Side-chain edits in a nanobody against an AraC-type transcription regulator

The target is an AraC-type helix-turn-helix transcription regulator from Trichococcus.

Target sequence: MVYEYCAAVRDFSTRHYSLLVKKAVNYIHMHLEEDLSLSIIADELYVNASHLSRKFKAETSKSIVDYINQKRIEEAKRYLERGNVSITEVALMVGFNDLNYFSRVFKKTTSLSPSQYSKHCFTET

Starting nanobody, numbered sequentially rather than by an antibody scheme: QLQLVESGGGLVQAGGSMRLSCAASRNIDDFLFGWHRQAPGKQRELVAKIFRRRTYYADSVKGRFTISRDNTKNTVYLQMNSLKVEDTAVYYCAAFEKSSRTFYWGQGTQVTVSS

Modelled complex:
């Protein structure tokens, strides 16, 4: 598990990305819990949304939506590992507006529901 | 260590307007705020949220509700226009403090829309 964590952290590297994609990744990272979409990011970077979408996918191998969801789930895991927050609160804290959608994305990404993930983290103690 | 107190709820006729307030016990500059609601027998749902100059509205309220904030009064507002019976719920103010990663809830205020 620690090895997989380290590999996932290295996937955040932007060393090979164009300036546009670096700016998009940095914006996503700094604003993760806020409302984010392709159009919002394109507006903030003063670029055409279709251009950003194509370039982002070409360089990162992920759509902007999938990239945002992945980073939100990574952060959600950290909140669930610490405990003392509800699943609803975690979803909101990482930027999801809909608890059902959050749960589906979380399970797709981690193979566990948010509650199963939280329970797993606390049964070791 | 943030207290949130909702006010402004009550009874209103369909088509009417109402403004909810959420007073915070301290400075709110670094907070992401949301209004949530829970109707009887339903799950609590996000209605609107605000951080800095960005806002979000649920589809069911878009165009009718407006969230705003006044940092000098440490208060967040929800202006509700063209109210429908379906808007009847307990409305909760919620805040997320980014620096401490802490979430806070108010006690709720009842909004009842009569036909």
């Amino acid at each position: 598990m620690v090895y997989e964590y380290c590999a996932a952290v290295r996937d955040f590297s932007t060393r090979h990305y164009s300036l546009l994609v670096k700016k998009a990744v940095n914006y996503i990272h700094m604003h993760l819990e806020e409302d984010l979409s392709l159009s919002i990011i394109a507006d903030e970077l003063y670029v055409n949304a279709s251009h950003l979408s194509r370039k982002f996918k070409a360089e990162t191998s992920k759509s902007i939506v999938d990239y945002i969801n992945q980073k939100r789930i990574e952060e959600a895991k950290r909140y669930l590992e610490r405990g003392n927050v509800s699943i609803t609160e975690v979803a909101l804290m990482v930027g999801f507006n809909d608890l059902n959608y959050f749960s589906r994305v979380f399970k797709k990404t981690t193979s566990l529901s948010p509650s199963q993930y939280s329970k797993h983290c606390f049964t070791e103690t | 260590q943030l207290q949130l107190v909702e006010s402004g709820g009550g009874l209103v006729q369909a088509g009417g307007s109402m403004r909810l307030s959420c007073a915070a016990s301290r400075n709110i500059d670094d907070f992401l705020f949301g209004w949530h609601r829970q109707a009887p027998g339903k799950q609590r749902e996000l209605v609107a949220k605000i951080f800095r100059r960005r806002t979000y509205y649920a589809d069911s309220v878009k165009g009718r509700f407006t969230i705003s904030r006044d940092n000098t009064k440490n208060t967040v507002y929800l202006q509700m226009n063209s109210l429908k019976v379906e808007d009847t719920a307990v409305y909760y103010c919620a805040a997320f403090e980014k620096s401490s990663r802490t979430f806070y809830w108010g006690q709720g205020t009842q909004v009842t829309v009569s036909s």

All structures and effects on binding here are computed, not measured.

The binder's K98, in CDR3, rests against target E33 and forms salt bridges with both E33 and E34. What does K98N do?

Prediction: The variant is expected to be a far weaker binder than the start, which we keep. It has no reliable modelled pose, but the likely cause is that short, neutral asparagine cannot replace a positive charge beside two glutamates.

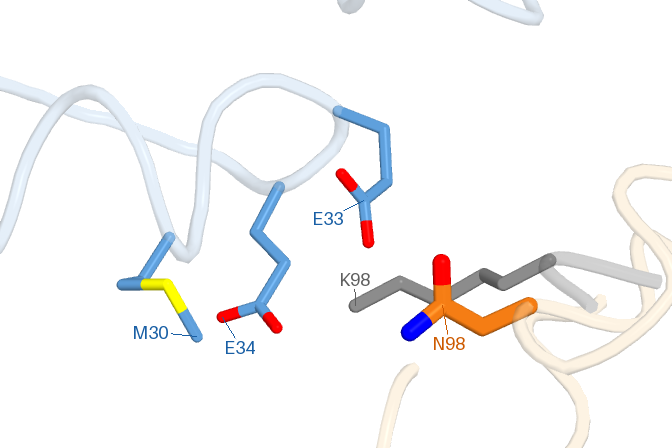
K98N with target M30, E33 and E34, showing the old side chain in gray, the new one in orange and target residues in blue. The close-ups each come from a single predicted structure, whose polar contacts are dashed; the text counts only contacts that most of the models share.

In CDR2, the binder's F51 lies against target E34. How does F51H fare?

Prediction: Predicted affinity is about the same, so we stay with the start. Histidine also lies against E34, suggesting that either flat ring can serve here.

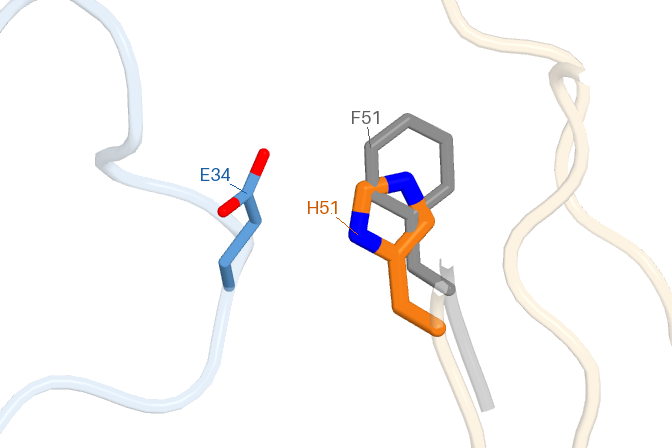
F51H beside target E34.

The binder's F33, in CDR1, makes no lasting contact with the target. What should we expect from F33V?

Prediction: This variant is predicted to bind better and becomes the best design so far. Valine makes no lasting contact either, so the contacts do not explain the result. An effect on the shape of the binder's loops is one possibility.

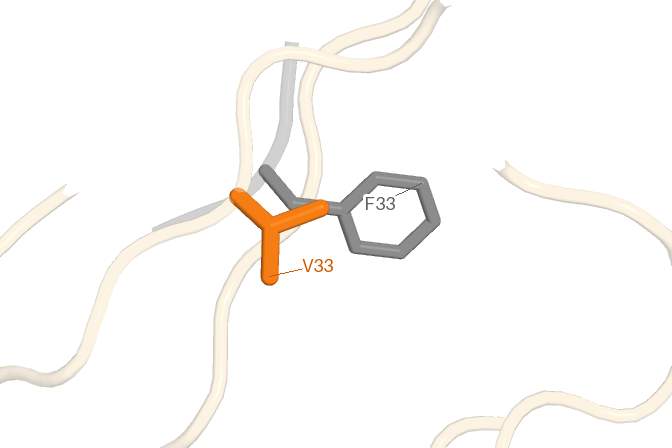
F33V, with no target residue near enough to draw.

The ring of binder F96, in CDR3, touches target E33 and M93. What happens with F96V?

Prediction: It is predicted to bind more weakly than the best design so far, and F96 stays. Valine has no steady hold on the target, probably because it is too short. Elsewhere, binder L46 and W105 gain packing against target L92 and E89 respectively, while binder L32 leaves target E33 and binder R54 leaves target I40.

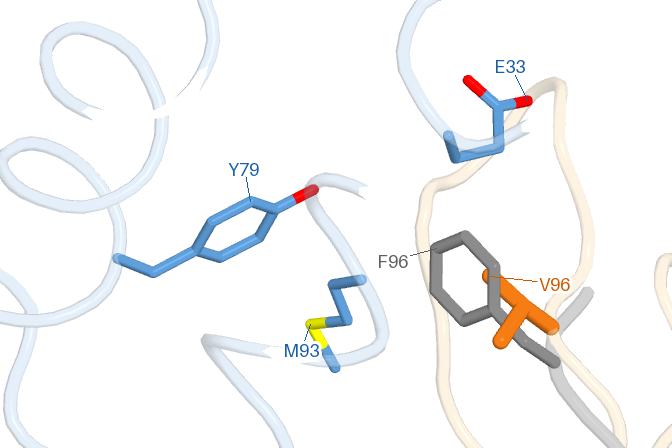
F96V with target E33, Y79 and M93.

In the best design so far, binder K98 touches target E33 and pairs with the charge of E34. What about K98Y?

Prediction: A large predicted loss, and the edit is dropped. Tyrosine still touches E33 but cannot form a salt bridge, which points to charge as the missing ingredient. Binder L32 and F96 also lose target E33, and binder K49 loses a salt bridge to target D35.

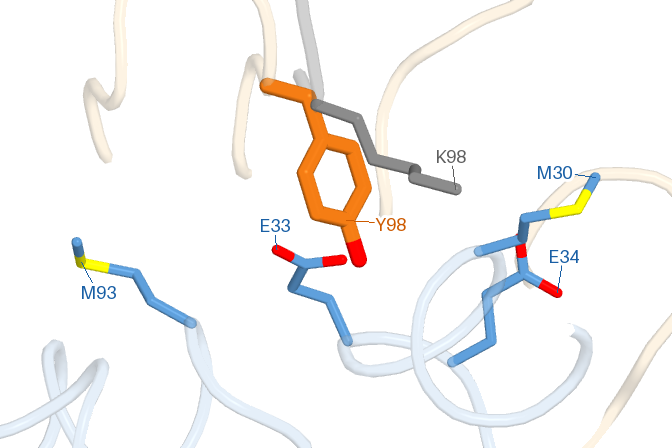
K98Y with target M30, E33, E34 and M93.

In CDR2, binder R54 lies on target I40 and forms a salt bridge with E44, while binder Y56 rests on target N97. What do R54Y and Y56Q do together?

Prediction: Predicted affinity is much lower, and neither edit is kept. No dependable bound arrangement emerges. Losing the arginine's charge is a plausible contributor, but this variant cannot divide the blame between the edits.

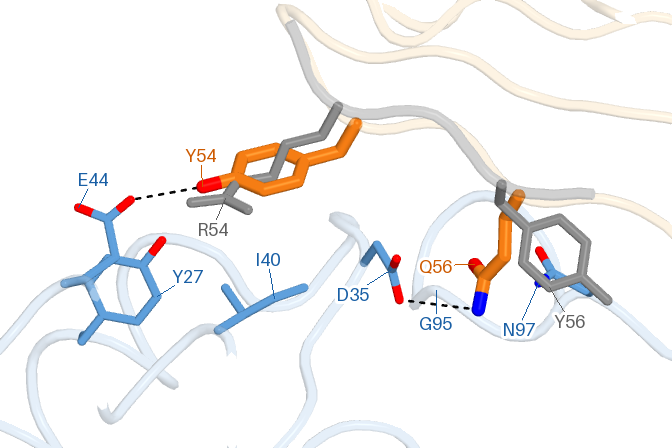
R54Y and Y56Q with target Y27, D35, I40, E44, G95 and N97.

Suppose only binder R54 changes, the partner of target I40 and E44. How does R54S compare?

Prediction: It is predicted to bind worse, so R54 remains. Serine merely grazes target E34 and D35, suggesting that arginine's reach and charge are useful. Binder L32 and F96 again lose target E33, and the bridge from binder K49 to target D35 disappears.

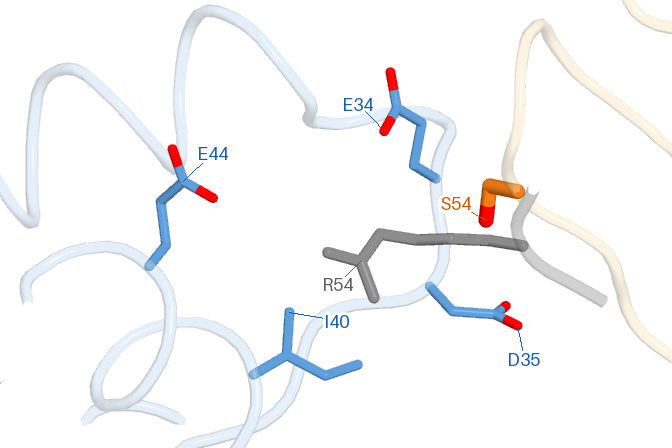
R54S with target E34, D35, I40 and E44.

In CDR3, binder R101 forms a salt bridge with target E75 and touches Y79, close to the positive charge of target R82. Binder F103 covers target E89, L92 and M93. What follows from R101K with F103L?

Prediction: The pair is predicted to bind more tightly, and both edits join F33V in the best design so far. Lysine keeps E75 and Y79 without the close approach to R82, while leucine keeps E89 and M93 but gives up L92. Binder K49 loses its bridge to target D35. Reduced repulsion from R82 may help, though neither edit can be credited alone.

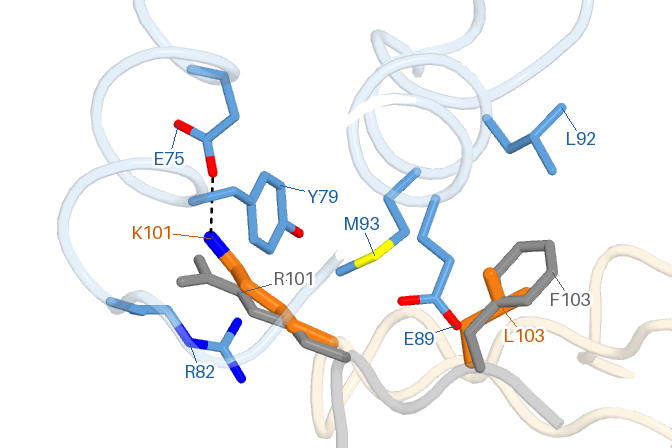
R101K and F103L with target E75, Y79, R82, E89, L92 and M93.

Binder Y56 sits against target N97. Where does Y56L leave us?

Prediction: The variant is expected to be a weaker binder and is set aside. Leucine touches both N97 and target D35. These are polar neighbours, and they may be poorly served by a purely nonpolar side chain.

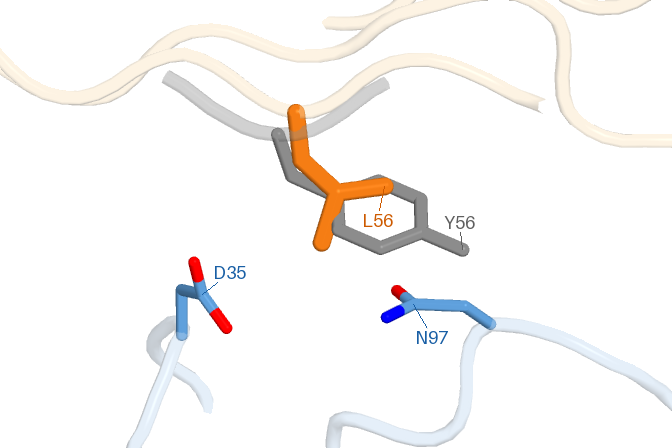
Y56L with target D35 and N97.

Binder F51 contacts target E34, and binder K101 engages target E75 and Y79. What is the effect of F51D together with K101R?

Prediction: Predicted affinity is lower, so both edits are dropped. Arginine keeps the E75 salt bridge and the Y79 contact, while aspartate puts a negative charge near E34. Binder L32 loses a contact with E34, and binder R54 loses its bridge to target E44. Repulsion at position 51 is a reasonable suspect, but the return to arginine may also contribute.

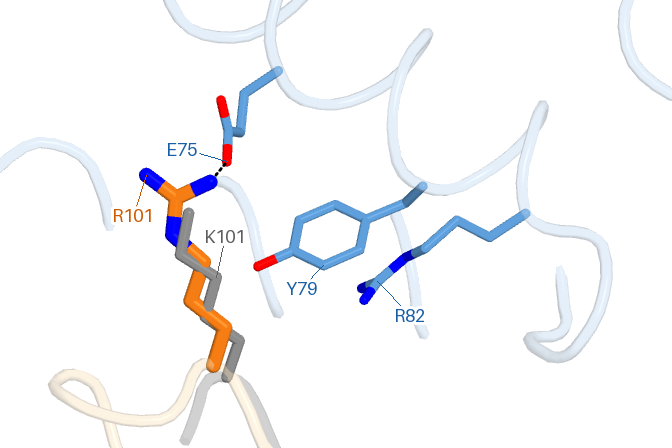
K101R with target E75, Y79 and R82.

Binder F96 spans target E33 and M93. What does the larger ring of F96W bring?

Prediction: It brings a predicted loss, and we keep phenylalanine. Tryptophan touches the same residues, but binder K101 comes away from target Y79. The extra bulk may disturb the neighbouring part of CDR3.

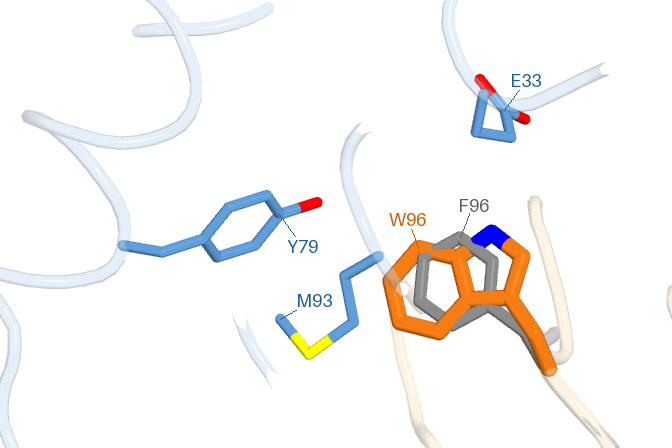
F96W with target E33, Y79 and M93.

Return to binder F51, lying against target E34. How does F51L do?

Prediction: This variant is predicted to bind more weakly and is not kept. Leucine still touches E34, and binder K98 gains a salt bridge to target E33, but binder L32 loses E34. Since histidine is tolerated, a flat ring seems to matter more here than hydrophobicity.

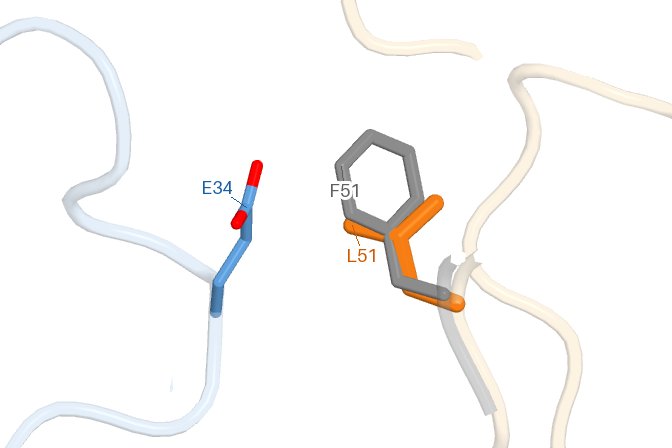
F51L beside target E34.

Binder L103 nestles against target E89 and M93. What would you expect of L103M?

Prediction: Predicted affinity is essentially unchanged, and leucine stays. Methionine keeps M93 and trades E89 for target L92, which binder L46 now touches too. This patch appears to accept nonpolar side chains of more than one shape.

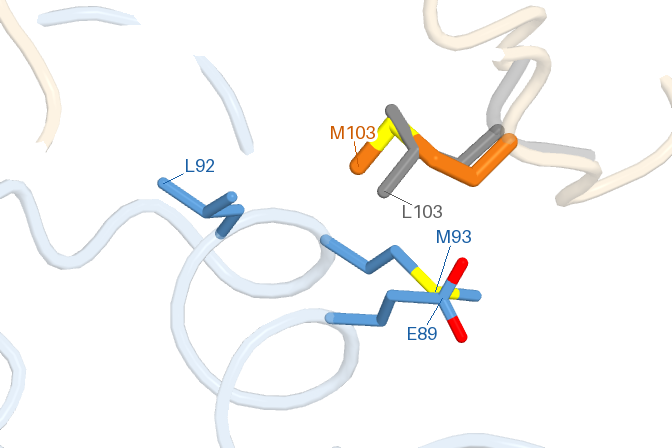
L103M with target E89, L92 and M93.

Consider again binder Y56, resting on target N97. What happens with Y56T?

Prediction: It is predicted to bind about as well, so tyrosine remains. Threonine gives up N97 for a hydrogen bond to target D35, and binder K49 regains its salt bridge to D35. These polar contacts may make up for the missing ring in a way that leucine cannot.

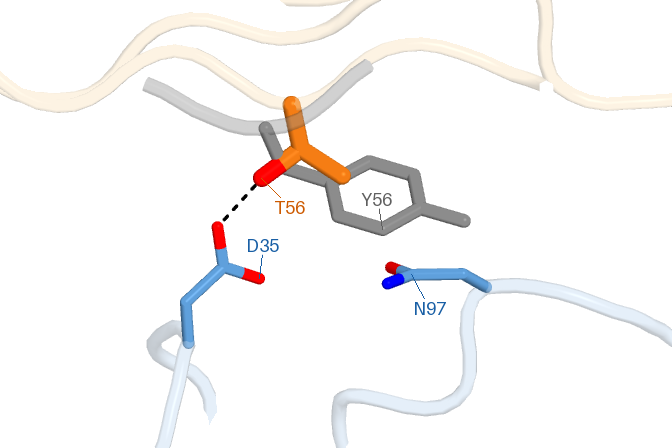
Y56T with target D35 and N97.

Binder K101 pairs with the charge of target E75 and lies along Y79. How does K101L compare?

Prediction: The variant is predicted to bind far worse and is dropped. Its placement on the target is too uncertain to give contacts. Leucine cannot form the salt bridge that lysine and arginine both make, so the positive charge is probably important.

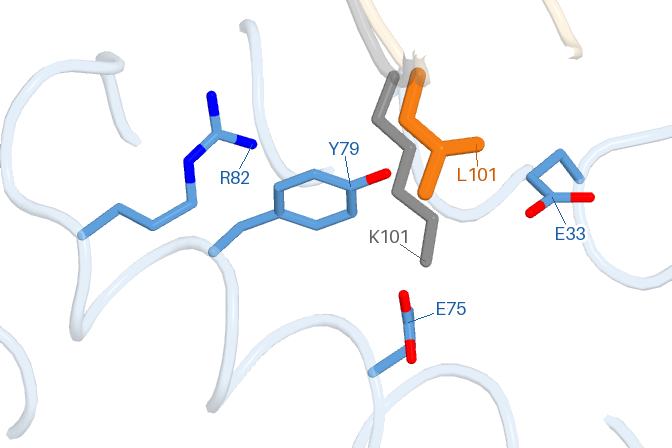
K101L laid onto the earlier design's pose, with target E33, E75, Y79 and R82.

Binder F96 touches both acidic E33 and nonpolar M93 on the target. What does F96K do there?

Prediction: Predicted affinity is far lower, and F96 stays. Lysine touches M93 and hydrogen-bonds to its backbone but forms no salt bridge with E33, and binder L32 loses target E34. Together with valine and tryptophan, this suggests a site suited to a nonpolar ring of phenylalanine's size.

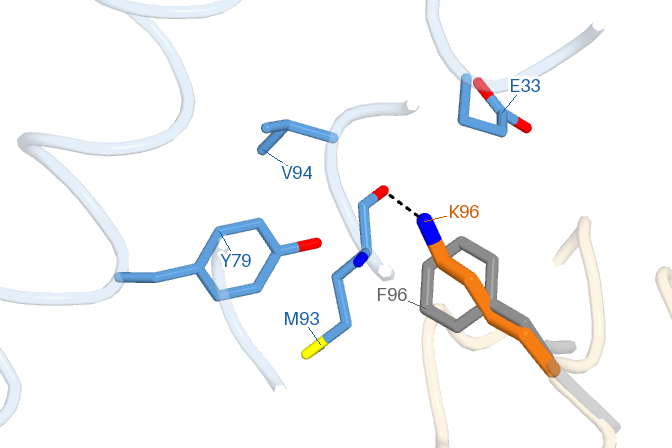
F96K with target E33, Y79, M93 and V94.

In CDR1, binder L32 currently touches target E34. What comes of moving its branch point with L32I?

Prediction: This variant is expected to be a stronger binder and becomes the best design so far. Isoleucine touches both target E33 and E34, and binder K49 recovers its salt bridge to target D35. Branching nearer the backbone may fit this target loop more snugly.

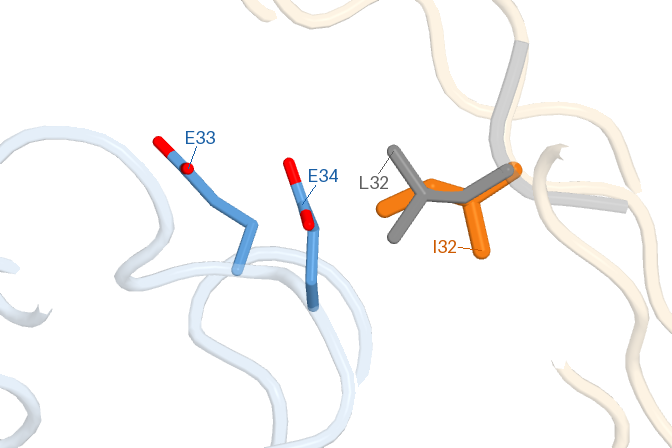
L32I with target E33 and E34.

With I32 in place, binder K98 holds a salt bridge to target E34. How does K98Y fare in this setting?

Prediction: It is predicted to bind much more weakly, so lysine stays. This time no trustworthy pose emerges. The result agrees with the other neutral replacements at 98, strengthening the inference that its charge matters.

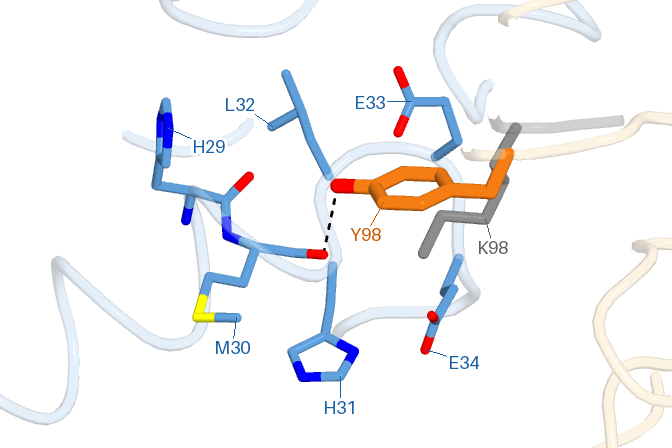
K98Y with target H29, M30, H31, L32, E33 and E34.

Binder L103 contacts the target's acidic E89 and nonpolar M93. What is the effect of L103K?

Prediction: A large predicted loss, and leucine is kept. The modelled complex is too uncertain to interpret. Although lysine could in principle pair with E89, placing a charge against M93 may cost more than that pairing offers.

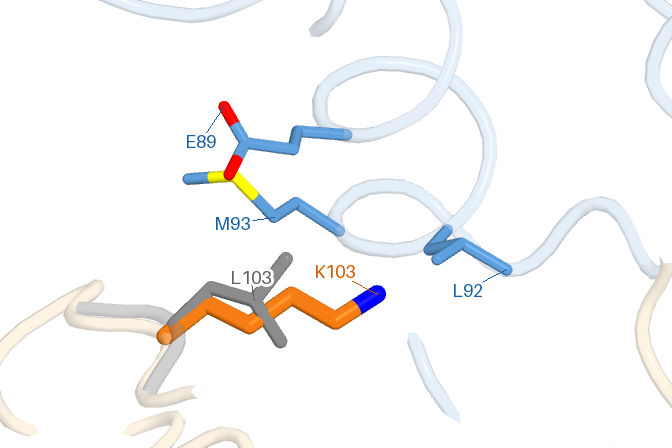
L103K laid onto the earlier design's pose, with target E89, L92 and M93.

The best design overall carries L32I, F33V, R101K and F103L. It is predicted to bind far more tightly than the start, and its interface is modelled with confidence.

Final sequence: QLQLVESGGGLVQAGGSMRLSCAASRNIDDFIVGWHRQAPGKQRELVAKIFRRRTYYADSVKGRFTISRDNTKNTVYLQMNSLKVEDTAVYYCAAFEKSSKTLYWGQGTQVTVSS

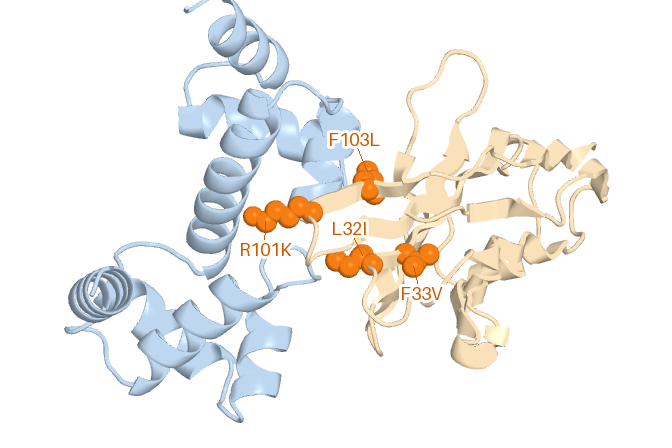
The whole final complex, with the target in pale blue, the binder in pale orange and side chains that differ from the start as orange spheres.

So what does this target want from a binder? The predictions favor long, positive side chains facing its acidic residues: binder K98 at target E34, R54 at target E44 and K101 at target E75. They favor nonpolar packing around target M93, with phenylalanine at binder position 96 and leucine or methionine at 103.

Along the target's E33 to D35 loop and nearby N97, they favor isoleucine at binder position 32, a flat ring at 51, and tyrosine or threonine at 56. Valine is preferred to phenylalanine at binder position 33, despite making no steady contact. The unedited binder residues H36 and W105 cover target L92, W105 also hydrogen-bonds to target E89, and binder L46 and K49 meet target N97, with K49 bridging to target D35 as well.

The predictions argue against removing the binder's positive charge at 54, 98 or 101, and against adding one at 96 or 103 merely because a glutamate is near. They also disfavor shrinking or enlarging F96, placing leucine at 51 or 56 and, less certainly, setting an acidic side chain beside target E34.